# Side-chain changes in a minibinder against an elongation factor EFG domain-containing protein

A tryptophan near the N terminus was the most distinctive residue of the target site. It lay just ahead of a strand with backbone available for pairing, in a surface that also included tyrosines from another strand and a helix. The target was an elongation factor EFG domain-containing protein from Ecdysozoa, possibly a single domain of it, and the binder was an 88-residue minibinder.

Target sequence: MGKWQVLEPIMNVEVSCPSEYQGELIGQVSRRNGVLISTDDSNNWFTINAEVPLNDMFGFATELRSSTQGKGDYTMEYCRYSPARADLTQHLIEQYNQQLEANRLMKKKNK

Starting binder sequence: PSIREALIELGEAMRDTVGAVDEEAGIRRFNSALYELKRRFDVRELSVLYFPREDDDEEEGVVVVRVRYIRKDDPDREERELFIELPN

Every structure and every effect on binding described here came from computational prediction, and none was measured in a laboratory.

In the starting design, binder strand 1 paired with the target backbone, V48 with target L7 and Y50 with target Q5. Binder helices 1 and 2 covered target Y78 and Y81, while side chains from the binder's sheet met target W4, L92, Q95 and Y96. Each candidate was made from the best design so far, called the reference, and compared with it.

## 1. K38R

K38, in binder helix 2, rested against target M76. With arginine in its place the modelled interface improved, and the candidate became the reference. R38 only grazed target Y74 and M76, while binder E54 gained a hydrogen bond to the backbone of target G2. The light contacts of the arginine did not clearly explain the gain.

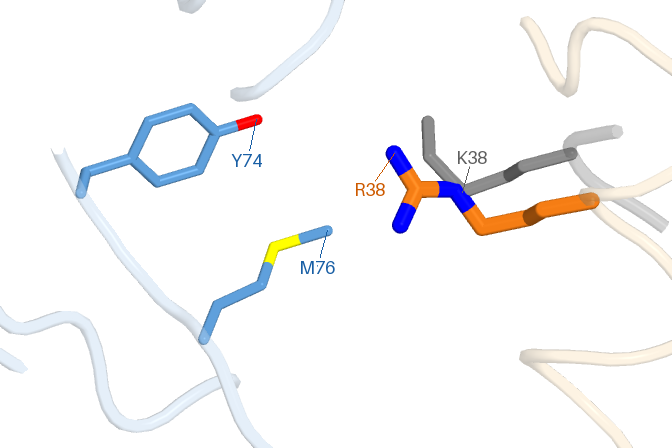
K38R beside target Y74 and M76, with the old side chain in gray, the new one in orange and target residues in blue. Throughout, dashed lines are the polar contacts of just the one model drawn; the discussion ignores those that don't recur across predictions.

## 2. N31I

Isoleucine replaced N31 of binder helix 2, which lay against target E77 and Y78 and hydrogen-bonded to the Y78 backbone. The modelled interface deteriorated sharply. I31 touched only Y78, binder L34 lost target M11, and binder L46 lost target P9 and L54. An isoleucine side chain cannot form hydrogen bonds, so the amide had probably helped hold this helix in position.

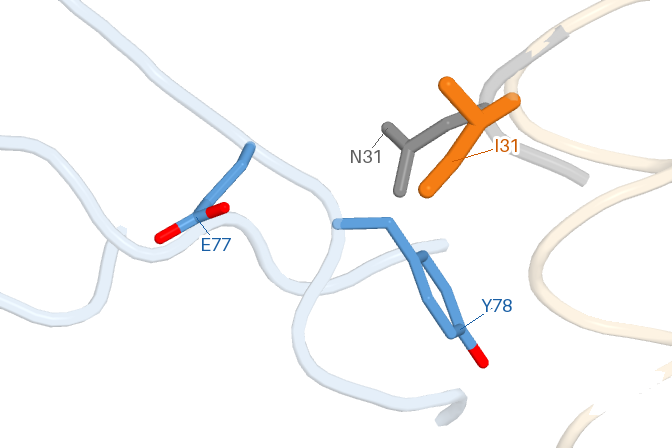
N31I with target E77 and Y78.

## 3. V48I/E54N/V64L

In the reference, binder V48 (strand 1) paired with target L7 and touched Y81, binder E54 (a loop) contacted target M1 and G2, and binder V64 (strand 2) sat against target W4 and Y96. Changing all three caused a large deterioration of the modelled interface. I48 lost the backbone pairing and made only glancing contacts, N54 had no lasting partner, and L64 retained only Y96. Disturbed strand pairing was a plausible cause, although this candidate could not separate the changes.

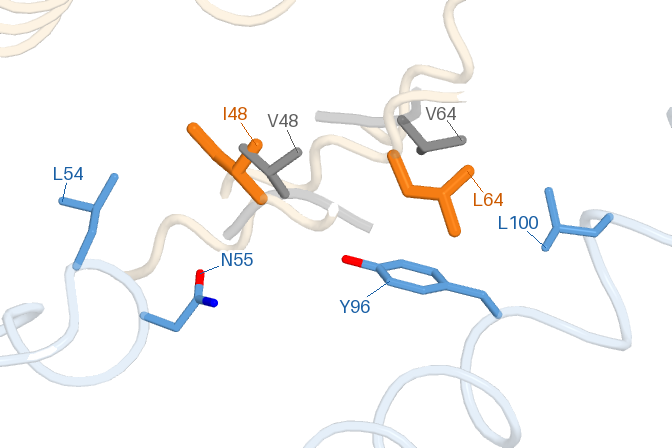
V48I and V64L with target L54, N55, Y96 and L100, the old binder laid onto the new pose.

## 4. L34A

Binder L34, which reached from helix 2 to target M11 and L54, was shortened to alanine. The modelled interface deteriorated greatly. A34 made no consistent contact with the target, suggesting that a methyl group was too short to cover this hydrophobic patch.

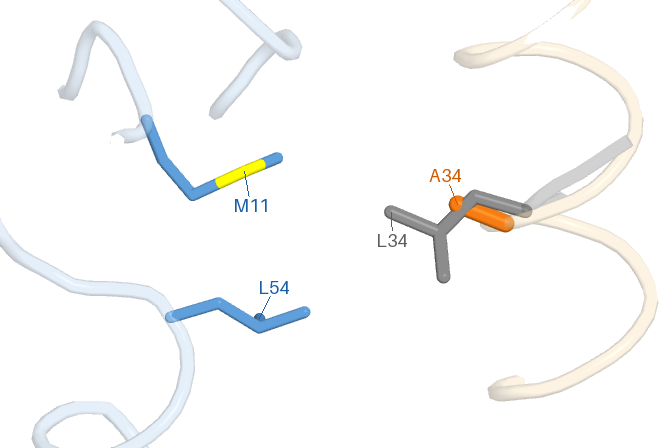
L34A with target M11 and L54.

## 5. V48N

This candidate put asparagine at binder V48, the strand 1 residue that paired with target L7 and leaned on Y81. The modelled interface deteriorated. N48 preserved both interactions and added a hydrogen bond to Y81, while binder E54 lost its bond to target G2. The added bond may not have repaid the cost of taking an amide out of water, and asparagine generally suits a strand less well than valine.

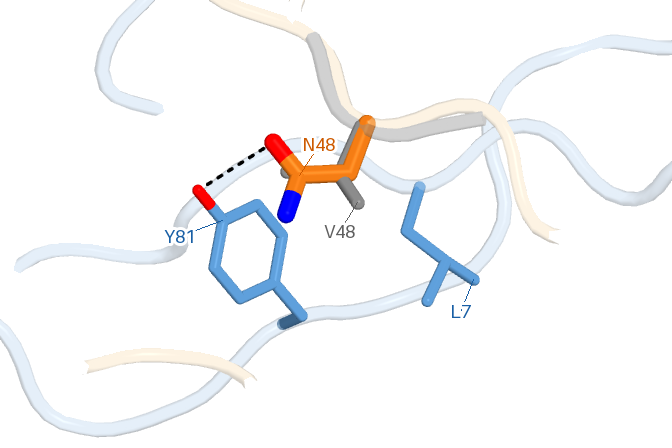
V48N next to target L7 and Y81.

## 6. V21I

V21, a binder loop residue without stable target contact, was changed to isoleucine. The modelled interface stayed about the same, and the reference was retained. I21 also failed to engage the target, so its extra carbon presumably had little to act on.

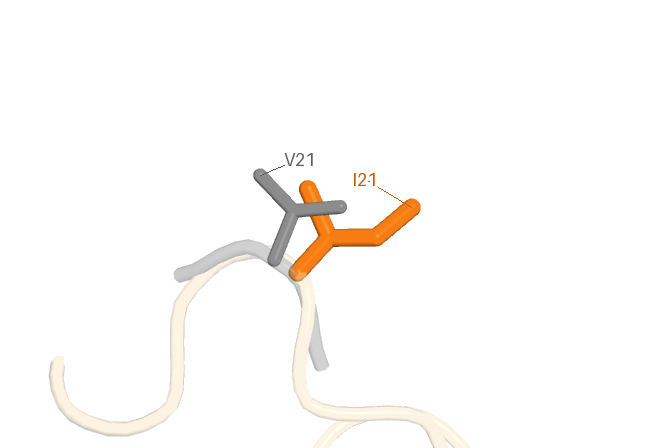
V21I, with no target residue near enough to be drawn.

## 7. V64L

Leucine was now introduced alone at binder V64, which touched target W4 and Y96 from strand 2. A deterioration of the modelled interface followed. L64 kept Y96 but not W4, and the binder shifted, gaining contacts such as I27 with target C79 and losing others such as L34 with target L54. The longer side chain probably fitted poorly beside the aromatic rings. The larger decline of candidate 3 suggested that its other changes had added to the damage.

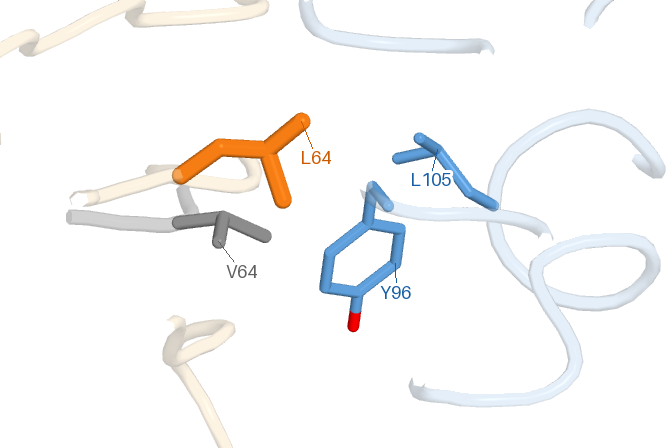
V64L with target Y96 and L105, the old binder laid onto the new pose.

## 8. L49I

Binder L49, in strand 1, contacted target W4, L92 and Y96. On exchange for its isomer isoleucine, the modelled interface deteriorated markedly. I49 touched target W4 and V6 but no longer the helix residues L92 and Y96. Binder V64 also lost W4, although binder I27 gained target C79. The site appeared to read side-chain shape, since moving the branch nearer the backbone hardly alters hydrophobicity.

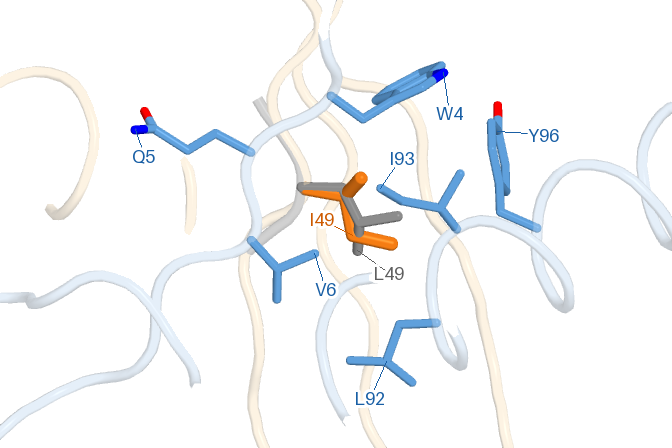
L49I among target W4, V6, L92, I93 and Y96.

## 9. E45D

Aspartate replaced E45 of binder strand 1, a neighbor of target N55. This left the modelled interface essentially unchanged, and the change was not kept. D45 still touched N55, which suggested that either acidic side chain was long enough. Elsewhere, binder E54 traded its hydrogen bond to target G2 for a salt bridge with target K3.

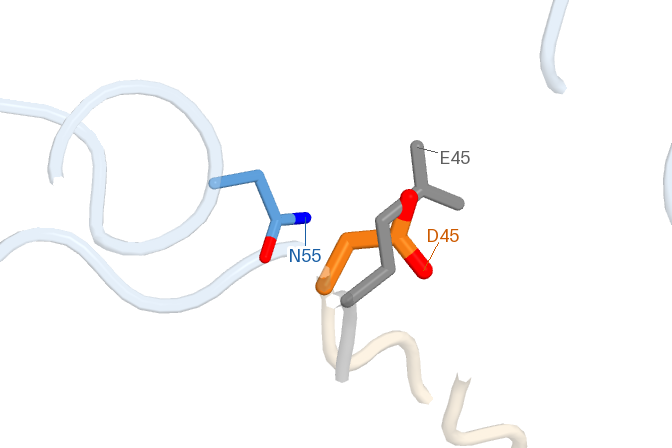
E45D beside target N55.

## 10. V43A

V43, in binder strand 1, only brushed target F58. When it became alanine, the modelled interface deteriorated severely. A43 actually sat more closely against F58, while binder L46 lost target P9. The local contact did not explain the result; valine may have supported the strand or the binder's own core.

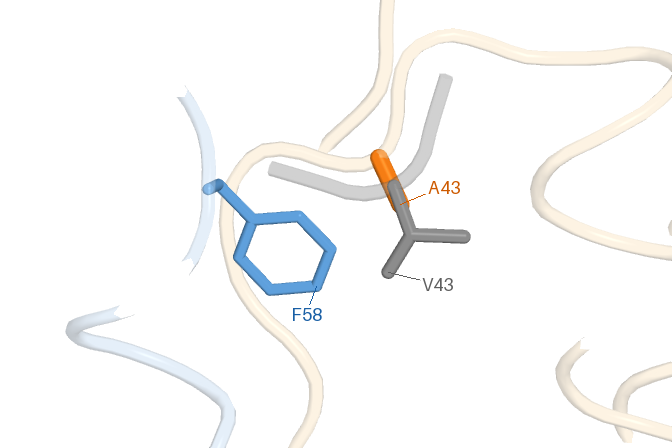
V43A beside target F58.

## 11. F51L

Binder F51, which lay along target G2, K3 and W4 from strand 1, was changed to leucine. The modelled interface improved, and F51L joined K38R in the reference. L51 touched the same residues, so the contacts offered no clear reason, though a smaller side chain may have fitted more easily. The bond from binder E54 to target G2 disappeared, implying that it was dispensable.

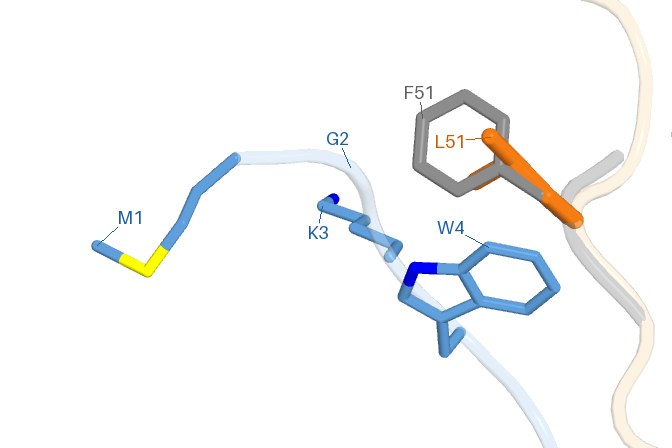
F51L with target M1, G2, K3 and W4.

## 12. L49F

Phenylalanine was placed at binder L49, which in the new reference touched target W4 and Y96. The result was a steep deterioration of the modelled interface. F49 left both rings for target V6, E8, N55 and L92. The binder moved as well, with R44 losing target F58 and L46 gaining it, among other exchanges. The ring was probably too bulky for the space that leucine had filled.

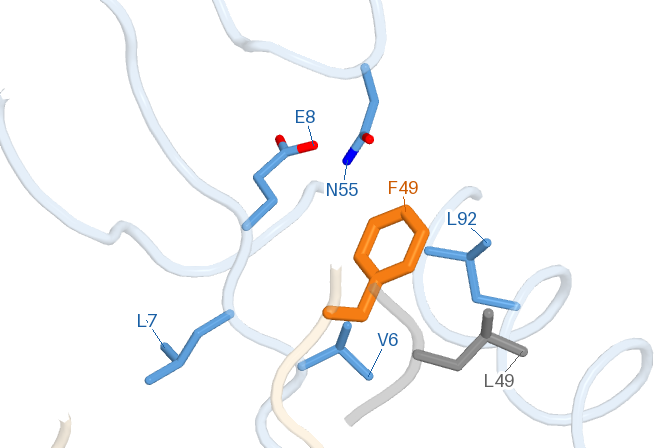
L49F with target V6, L7, E8, N55 and L92, the old binder laid onto the new pose.

## 13. P52F

P52, in the binder loop after strand 1, made faint contact with target K3 and Q5. With phenylalanine there, the modelled interface deteriorated. F52 paired its backbone with target Q5 and lay against Q5 and L7, but the binder was repositioned. Its M14 and F30 lost target Y81, which its V18 picked up, and its L34 lost target L54. The local gains seemed to come at the expense of helix packing.

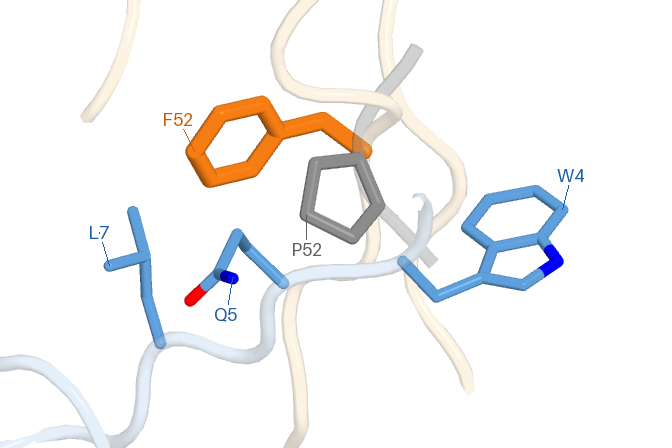
P52F with target W4, Q5 and L7, the old binder laid onto the new pose.

## 14. M14F/F30Y/L46T

Binder M14 (helix 1) touched target L7 and Y81, and binder F30 (helix 2) touched target P9, M11, Y78 and Y81. Binder L46 (strand 1) met target P9 and L54 and bonded through its backbone to N55. With the three changes together, the modelled interface improved, and all were carried forward.

F14 kept the methionine's partners. Y30 gave up P9 and M11 but stayed against both target tyrosines and hydrogen-bonded to Y81, while T46 retained P9 and the bond to N55. Binder P52 also settled against target Q5, and binder E85 bonded to target Y96. Aromatic packing and the added hydroxyl near Y81 may have helped, but no change could be credited individually.

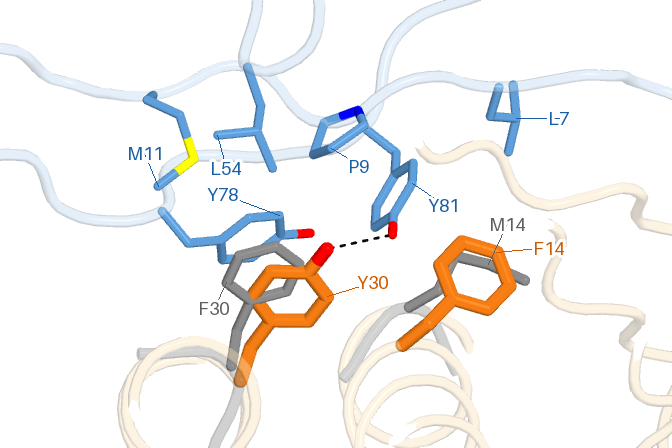
F30Y and M14F among target L7, P9, M11, L54, Y78 and Y81.

## 15. L49P

Binder L49, still against target W4 and Y96, was changed to proline. The modelled interface deteriorated drastically, and the binder could no longer be placed reliably on the target. Proline lacks a backbone NH and restricts backbone geometry, so it probably distorted strand 1 between the pairing residues V48 and Y50, besides removing the leucine's packing.

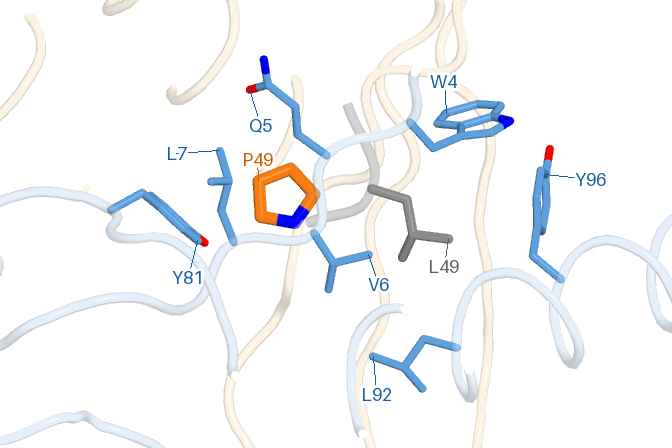
L49P near target W4, Q5, L7 and Y96, the variant laid onto the earlier design's pose.

## 16. L51M

Methionine replaced binder L51, which contacted target K3 and W4 from strand 1. No appreciable difference appeared in the modelled interface, and leucine stayed. M51 held on to W4 and touched target G2 instead of K3, consistent with a position that tolerated either aliphatic shape.

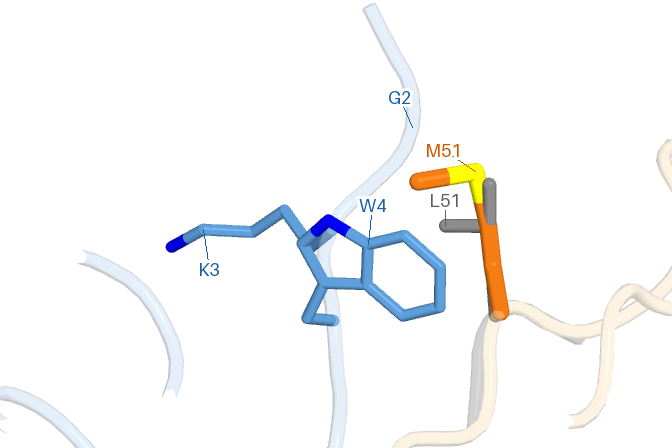
L51M with target G2, K3 and W4.

## 17. R44F/L49M/Y50D

These changes all fell in binder strand 1, where R44 touched target F58, L49 touched target W4 and Y96, and Y50 paired with target Q5. The modelled interface deteriorated, so the reference stood. F44 kept F58, D50 kept the pairing, and M49 added target L92 and I93 to the leucine's partners, while binder P52 lost Q5. These largely preserved contacts did not explain the decline, and the responsible change could not be identified.

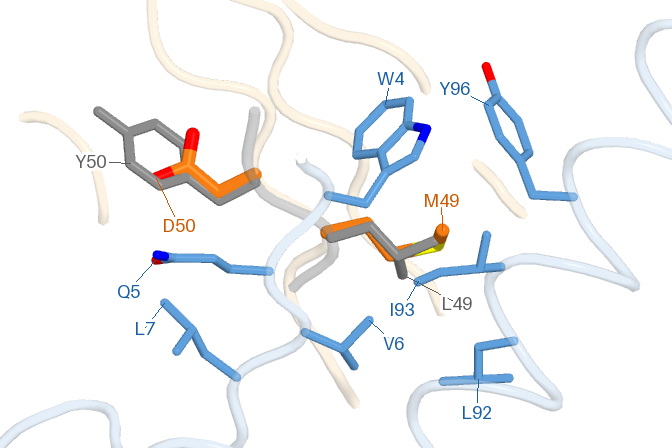
L49M and Y50D with target W4, Q5, L92, I93 and Y96.

## The final design and what the predictions favored

Candidate 14 was the best design overall, carrying M14F/F30Y/K38R/L46T/F51L. Its modelled interface was greatly improved over the start and was predicted with confidence.

Final binder sequence: PSIREALIELGEAFRDTVGAVDEEAGIRRYNSALYELRRRFDVRETSVLYLPREDDDEEEGVVVVRVRYIRKDDPDREERELFIELPN

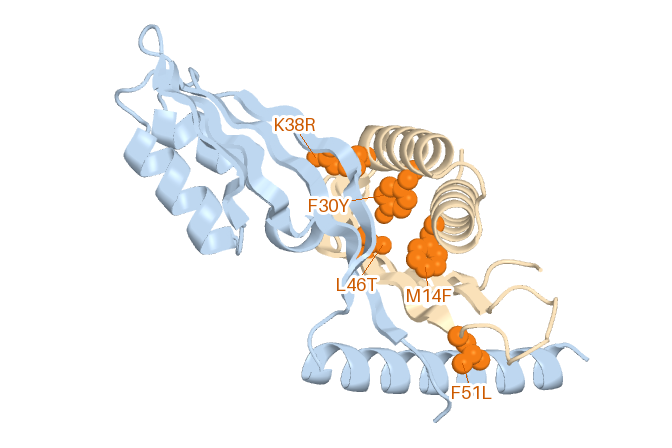
The final complex, with the target in pale blue, the binder in pale orange and side chains that differ from the start as orange spheres.

The predictions favored a binder that paired a strand with target Q5 and L7, through positions 50 and 48, and set closely fitting aliphatic side chains against target W4 and Y96. Valine was preferred at binder positions 48 and 64 and leucine at 49. Position 51 did better with leucine than with phenylalanine, and accepted methionine about equally.

On the binder's helices, the predictions favored asparagine at 31 for its bond to the target Y78 backbone, leucine at 34 to reach target M11 and L54, and arginine over lysine at 38. Binder F14 and Y30, around target Y81, were supported only as a set with T46.

The predictions argued against shrinking binder L34 or V43 to alanine, replacing the N31 amide with a hydrocarbon, making V48 polar, or putting a beta-branched residue, an aromatic ring or proline at 49. They also disfavored added bulk at 52 and 64, where the larger side chains displaced the binder and the contacts gained did not appear to make up for those lost.